Researcher: Which surface of the target does the binder cover, and what are the starting sequences? The target is an ArsR family transcriptional regulator from Gammaproteobacteria, and the binder is a 67-residue minibinder.

Target: MSADKFFKCLADETRLRCLALLYSRDALCVCDLTEALETSQPKISRHLAQLRACDLVSDHREGQWVFYRLHPDLAPWQLNVLNSTHAALASKLTFREDLRRLEAAEYRKPATRCP
Starting binder: GREEKLKKALEKFIEKAKEYGEEMVKALKEYEDKEELKKILEEYREKFIGDPELLRLKLKVRDILDQ

Predicted complex (target, then binder):
């Protein structure tokens, strides 16, 4: 993947917030992300599809759940960019609130998180 | 096969994990099944946030586990 394609995929607030949460977690489902970002499931699914098309994330199924994570083939320089981006966002109120809502969603039973 | 791919990926991960002390290394060598290995990786996630190369190696291991 070319560097300009990589950065074009990062150039969206919703996608950056998804990536920052995925950077801090092993895997997340669409429901986790919709609750964390306080947005709709169709919007999150669209952004995840874009991230997948850019090879920034991958997905796998576990039972009835689809989980997303950072792509296993990300190059070292790409992970360094994501690390720096996460560090820049970590102190921002927006990201702290995203993380707080994510933690609340993770606390709930799986049957009530995502249909 | 998958078992050999996992062994190779884990050897690389363990080599890097030695920088963080013996606890994680021992856990990675003594796990009983793939579910326990996944739990170990989640338990140590804070170290991955701070080290992109350790995160990269974890992502390789998880990809194989989820095949």
């Amino acid at each position: 993947m070319s560097a300009d394609k990589f950065f074009k995929c990062l150039a969206d607030e919703t996608r950056l917030r998804c990536l920052a949460l995925l950077y801090s977690r092993d895997a997340l489902c669409v429901c986790d992300l919709t609750e964390a970002l306080e947005t709709s499931q169709p919007k999150i699914s669209r952004h995840l599809a874009q991230l997948r098309a850019c090879d920034l994330v991958s997905d796998h199924r576990e039972g009835q759940w689809v989980f997303y994570r950072l792509h296993p083939d990300l190059a070292p320089w790409q992970l360094n960019v994501l690390n720096s981006t996460h560090a820049a966002l970590a102190s921002k109120l927006t990201f702290r609130e995203d993380l707080r809502r994510l933690e609340a969603a993770e606390y709930r039973k799986p049957a009530t998180r995502c249909p | 096969g998958r078992e050999e791919k996992l062994k190779k990926a884990l050897e690389k991960f363990i080599e890097k994990a030695k920088e963080y002390g013996e606890e994680m290394v021992k856990a990675l060598k003594e796990y009983e099944d793939k579910e326990e290995l996944k739990k170990i990786l989640e338990e140590y996630r804070e170290k991955f946030i701070g080290d992109p190369e350790l995160l990269r190696l974890k992502l390789k291991v998880r990809d194989i586990l989820d095949q």

Modeller: The site combines helix, strand and loop. Tyr23, Ser24, Pro76, Leu79, Asn80, Asn83, His86 and Glu106 lie in target helices, His60, Glu62, Arg69 and Leu70 in strands, and Arg25, Asp26 and His71 to Leu74 in loops. The binder meets it with helices 3 and 4. Its Pro52, Leu55 and Leu59 supply greasy contacts, while Lys58, Lys60, Arg62 and Asp66 pair with target charges. The structures are computed, and every effect on binding given here likewise comes from a prediction model, not a laboratory test.

Researcher: The first candidate carries Glu23→Asp, in binder helix 2. What does the shorter acid do?

Modeller: It ranks level with the starting design, which stays the incumbent. Neither side chain has a steady target contact, and the negative charge is kept, so a neutral result is unsurprising. Binder Glu35 no longer sits near target Glu62, a like-charge pairing whose loss brings no visible gain.

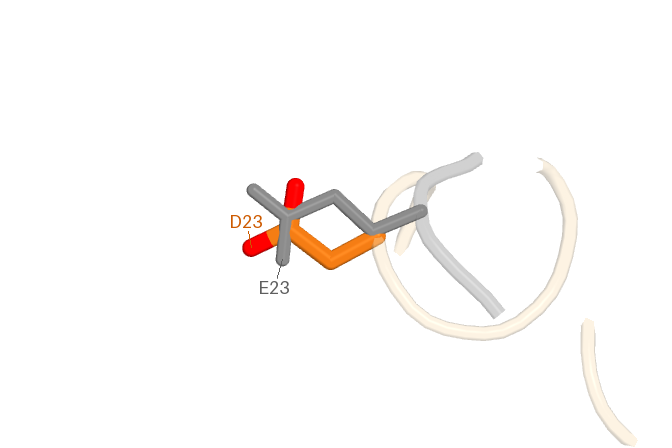
Glu23→Asp, with the old side chain in gray and the new one in orange; no target residue (blue) is close enough to be drawn. Dashes in these pictures mark polar contacts in a single prediction; the description keeps to bonds found in a majority of the models.

Researcher: Next, helix 4 takes Leu55→Tyr/Leu59→Arg. How does that pair fare?

Modeller: It is predicted to impair binding, and the incumbent stays. Leu55 packs against target Tyr23; Tyr55 still does, and its side chain also hydrogen-bonds to that residue's backbone. Leu59 packs against Leu70 and Pro72, whereas Arg59 hydrogen-bonds to the backbone of Leu70 and His71. Losing greasy packing at 59 may be the cost, though the edits are not separated.

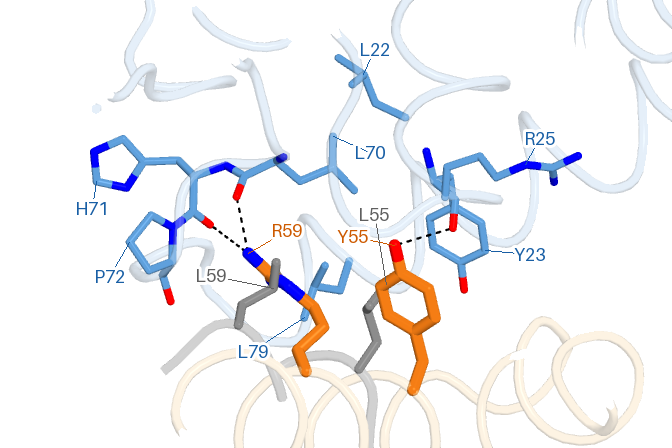
Leu55→Tyr/Leu59→Arg, near target Leu22, Tyr23, Arg25, Leu70, His71, Pro72 and Leu79.

Researcher: What about Lys58→Arg/Asp63→Tyr, also in helix 4?

Modeller: This candidate scores below the incumbent, which is retained. Arg58 keeps the salt bridge that Lys58 makes with target Asp26, and Tyr63 still packs against Pro72, as Asp63 does. Binder Arg45 and Pro52 even pick up contacts with Ser24 and Asn80. The contacts therefore don't explain the drop.

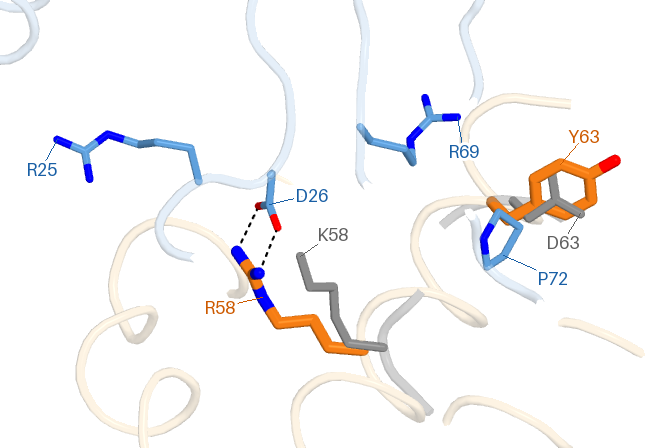
Lys58→Arg/Asp63→Tyr, near target Arg25, Asp26, Arg69 and Pro72.

Researcher: Lys29→Glu/Lys47→Tyr changes helix 2 and helix 3. Does it matter?

Modeller: Binding is predicted to be about unchanged, so the incumbent holds. None of the four side chains, old or new, has a steady contact with the target. Reversing one charge and removing another has no clear net effect here, but a joint test could hide two opposing ones.

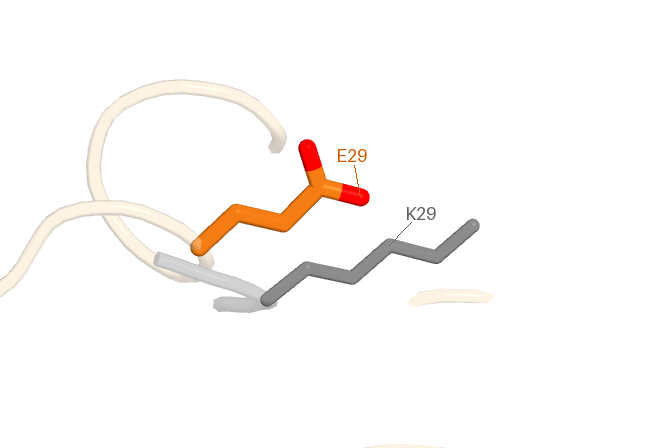
Lys29→Glu, with no target residue close enough to be drawn.

Researcher: Leu55→Lys/Lys58→Met moves the positive charge along helix 4. What happens?

Modeller: The candidate ranks on a par with the incumbent, which is kept. Lys55 still packs against target Tyr23 and adds side-chain hydrogen bonds to the backbone of Tyr23 and Arg25. Met58 has no charge to pair with Asp26 and only grazes it. The new polar contacts may offset the lost salt bridge.

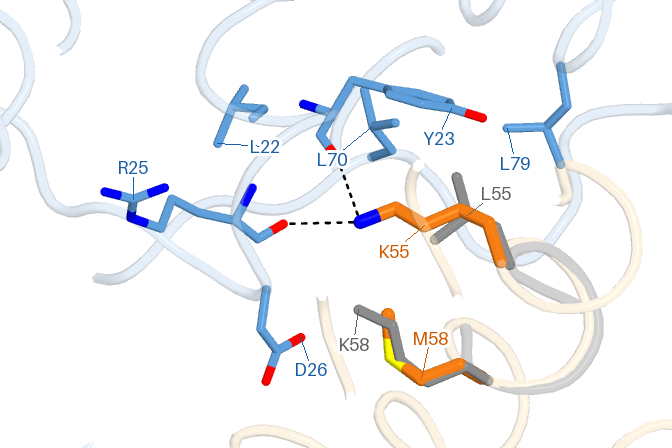
Leu55→Lys/Lys58→Met, near target Leu22, Tyr23, Arg25, Asp26, Leu70 and Leu79.

Researcher: Now Met24→Phe/Tyr44→Arg, in helices 2 and 3. What is the result?

Modeller: It is predicted to improve binding and becomes the new incumbent, so Phe24 and Arg44 carry forward. Neither position has a steady target contact before or after. The contacts give no reason for the gain, and nothing shows which edit matters.

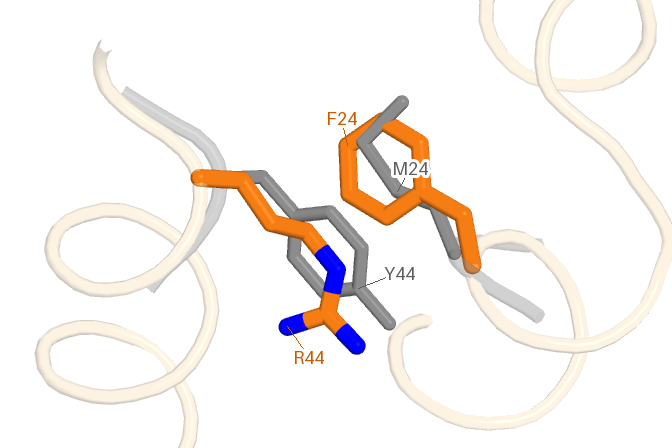
Met24→Phe/Tyr44→Arg, with no target residue close enough to be drawn.

Researcher: On that background, does Leu55→Lys/Lys58→Asn behave differently?

Modeller: It scores about the same as the incumbent, which remains in place. Lys55 again packs against Tyr23 and reaches the backbone of Tyr23 and Arg25, while Asn58, being uncharged, loses the salt bridge and just brushes Asp26. As with Met58, new hydrogen bonds may compensate. Leu59 also gains packing on Leu79, but Asp66 now lies near the like-charged Glu62.

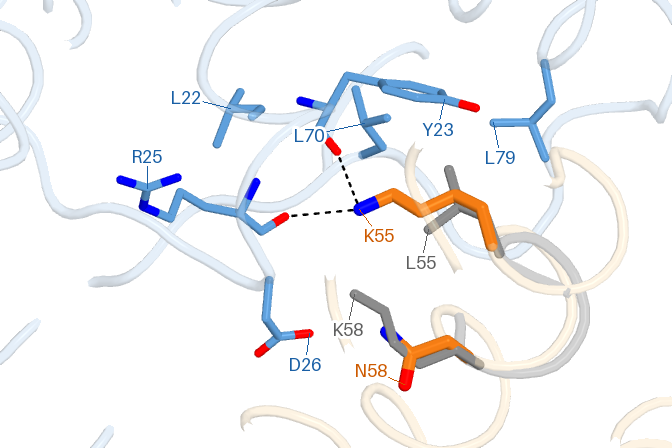
Leu55→Lys/Lys58→Asn, near target Leu22, Tyr23, Arg25, Asp26, Leu70 and Leu79.

Researcher: Lys60→Met stands alone. What does it do to the helix 4 contact with the Pro72 loop?

Modeller: It ranks far lower, and the incumbent stays. Lys60 packs on target Pro72, hydrogen-bonds to its backbone and forms a salt bridge with Asp73. With Met60 the model finds no placement it can trust, so no new contacts can be read. Methionine has no charge to offer Asp73, which probably contributes.

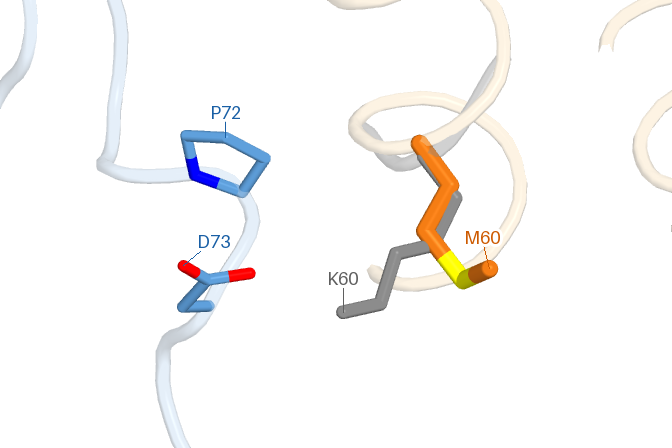
Lys60→Met, near target Pro72 and Asp73.

Researcher: And Phe48→Trp, a larger aromatic in helix 3?

Modeller: Predicted binding is greatly impaired; the incumbent is unchanged. Phe48 makes only marginal contact with target Tyr23, and the complex with Trp48 is not placed reliably. The extra bulk may be hard to accommodate, but without a trustworthy pose that is a guess.

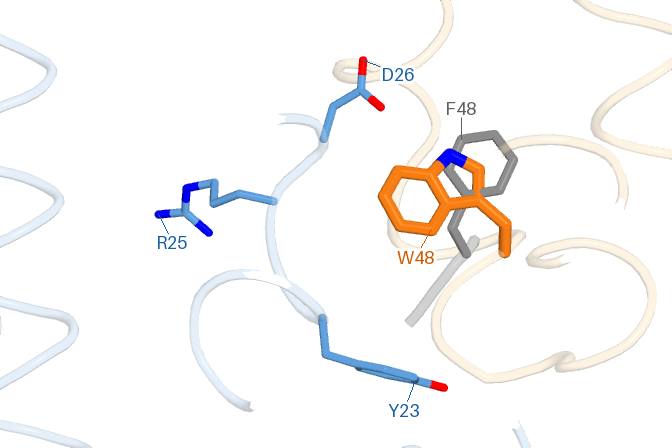
Phe48→Trp, near target Tyr23, Arg25 and Asp26.

Researcher: Arg56→Asn shortens a helix 4 side chain. What follows?

Modeller: The candidate ranks lower, leaving the incumbent in place. Arg56 packs against target Pro76 and Leu79. Asn56 keeps Leu79 and hydrogen-bonds to the backbone of Leu74, but loses Pro76. The smaller side chain probably covers less of this surface, and the new hydrogen bond does not make up for it.

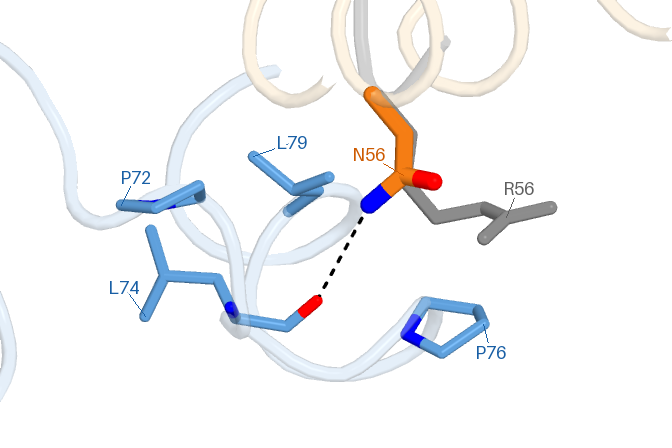
Arg56→Asn, near target Pro72, Leu74, Pro76 and Leu79.

Researcher: How does Phe48→Met/Asp66→Tyr, in helices 3 and 4, compare?

Modeller: It scores far below the incumbent, which stands. Met48 touches Tyr23 as lightly as Phe48 does. Asp66 packs on target His60 and forms a salt bridge with Arg69; Tyr66 packs on His60 and Glu62 instead. Arg45 also loses its packing on Arg25. Removing the negative charge opposite Arg69 is a likely cost, but Met48 may share the blame.

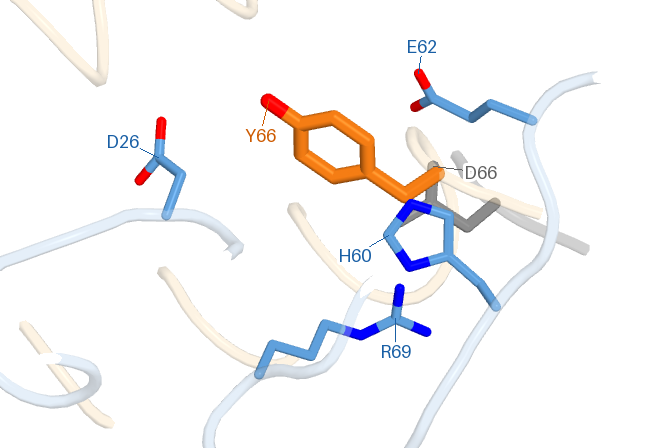
Asp66→Tyr, near target Asp26, His60, Glu62 and Arg69.

Researcher: Lys38→Asn/Asp63→Ile touches the edge of helix 3 and the middle of helix 4. Outcome?

Modeller: Binding is predicted to be strongly impaired, so the incumbent stays. Lys38 only skims target Glu62, and Asn38 has no steady contact. Ile63 packs on Pro72 just as Asp63 does. Losing a positive charge near Glu62 could hurt, yet such a faint contact hardly accounts for so large a fall.

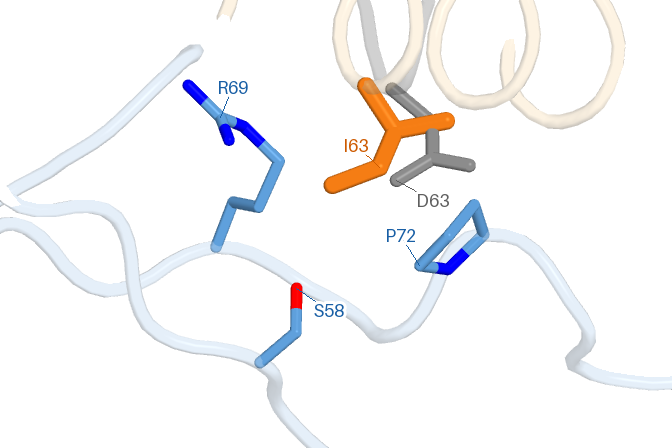
Asp63→Ile, near target Ser58, Arg69 and Pro72.

Researcher: Pro52→Ala/Asp63→Met is the next helix 4 pair. Does it hold up?

Modeller: It ranks far below the incumbent, which is retained. Pro52 packs on target Leu79 and Asn83, and Asp63 on Pro72. With both edits the predicted placement is unreliable, leaving no contacts to compare. Alanine's smaller surface may weaken the packing, but the two edits cannot be told apart.

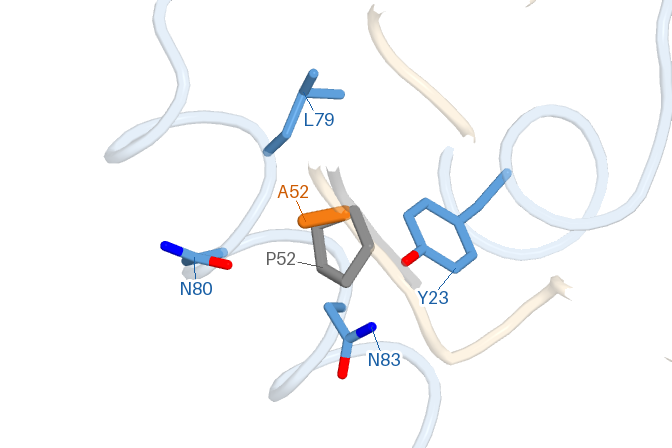
Pro52→Ala, near target Tyr23, Leu79, Asn80 and Asn83.

Researcher: Back to position 60, this time with Lys60→Ile. Does a branched greasy residue work there?

Modeller: It is predicted to impair binding severely, and the incumbent remains. Ile60 merely grazes Pro72, while the hydrogen bond to that residue's backbone and the salt bridge with Asp73 are gone. Like methionine, isoleucine cannot replace lysine's charge, which is the likeliest reason.

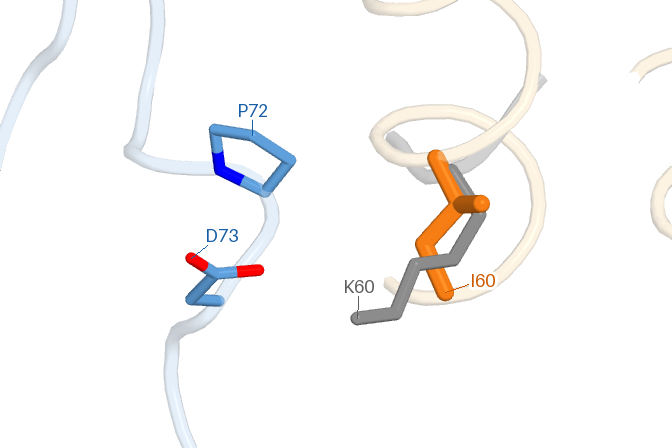
Lys60→Ile, near target Pro72 and Asp73.

Researcher: What do Gly1→Ser, at the binder's loop end, and Arg62→Gln, in helix 4, do together?

Modeller: The pair ranks higher and becomes the incumbent, carrying Ser1 and Gln62 forward. Residue 1 has no steady target contact either way. Arg62 forms a salt bridge with target Asp26 but lies close to the like-charged Arg69. Gln62 hydrogen-bonds to Asp26 and still packs on Arg69, so relief from that repulsion may help. Arg45 also gains packing on Ser24.

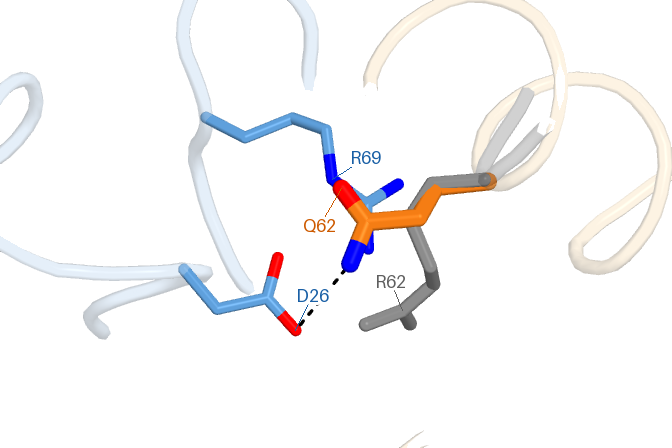
Arg62→Gln, near target Asp26 and Arg69.

Researcher: Arg45→Met/Gln62→Arg puts arginine back at 62 and changes helix 3 as well. What then?

Modeller: This candidate scores far below the incumbent, which stays. Arg62 regains its salt bridge with Asp26, but also its closeness to Arg69. Met45 packs on Arg25 and Asp26, losing Ser24, and Asp66 loses a hydrogen bond to His60. Renewed repulsion at Arg69 may contribute; the share due to Met45 is unknown.

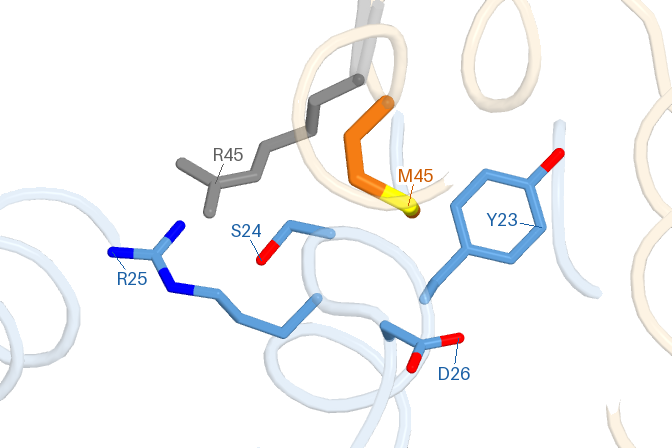
Arg45→Met, near target Tyr23, Ser24, Arg25 and Asp26.

Researcher: Lys47→Tyr returns, now without the helix 2 edit. Does it behave as before?

Modeller: No: here it is predicted to improve binding and becomes the incumbent. Tyr47, like Lys47, has no steady target contact. Meanwhile Lys38 loses a salt bridge with Glu62 and Arg45 its packing on Ser24, so the contacts don't explain the gain. Earlier, alongside Lys29→Glu and on another background, it made no clear difference.

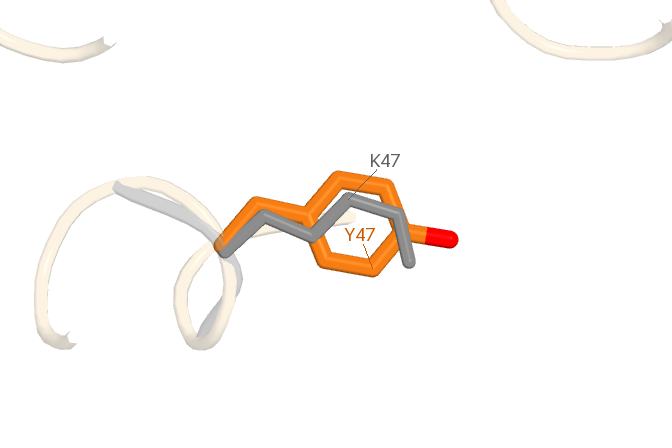
Lys47→Tyr, with no target residue close enough to be drawn.

Researcher: Which design finishes best, and how does it compare with the start?

Modeller: The best is this one, with Ser1, Phe24, Arg44, Tyr47 and Gln62. It ranks far above the starting design, and its predicted interface is confident.

Final binder: SREEKLKKALEKFIEKAKEYGEEFVKALKEYEDKEELKKILEERREYFIGDPELLRLKLKVQDILDQ

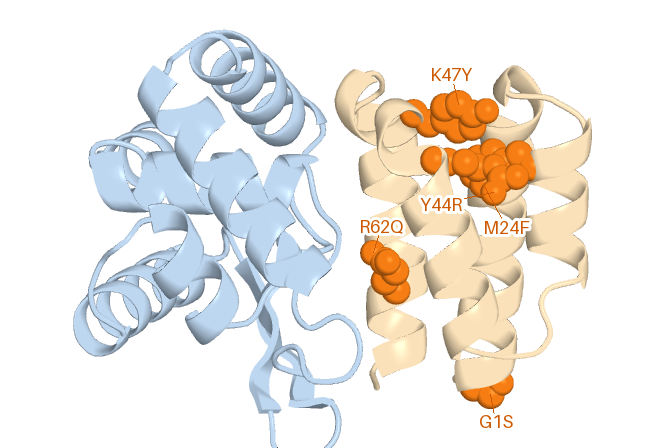
The whole final complex, target in pale blue and binder in pale orange, with side chains that differ from the start as orange spheres.

Researcher: So what does this target want from a binder?

Modeller: The predictions favor a helix 4 that matches greasy and charged patches in turn. Position 60 gives the clearest lesson: keep lysine for Pro72 and Asp73, since both uncharged, greasy replacements fall far behind. Position 56 favors arginine's long side chain over Pro76 and Leu79.

Other lessons are less certain because edits came together. Leucine at 59 suits Leu70 and Pro72, and proline at 52 suits Leu79 and Asn83. Position 55, over Tyr23, seems to tolerate leucine or lysine, and the salt bridge from 58 to Asp26 looks dispensable when Lys55 is present. Near Arg69, an acid at 66 and neutral glutamine at 62 look better than tyrosine and arginine. Keep Asp63 too: tyrosine, isoleucine and methionine there all appear in lower-ranked pairs, even where packing on Pro72 survives.

In helix 3, avoid tryptophan at 48, and treat methionine there with caution. Finally, positions 24, 44 and 47 lie off the interface, yet edits there accompany predicted gains, so residues without target contacts still deserve testing.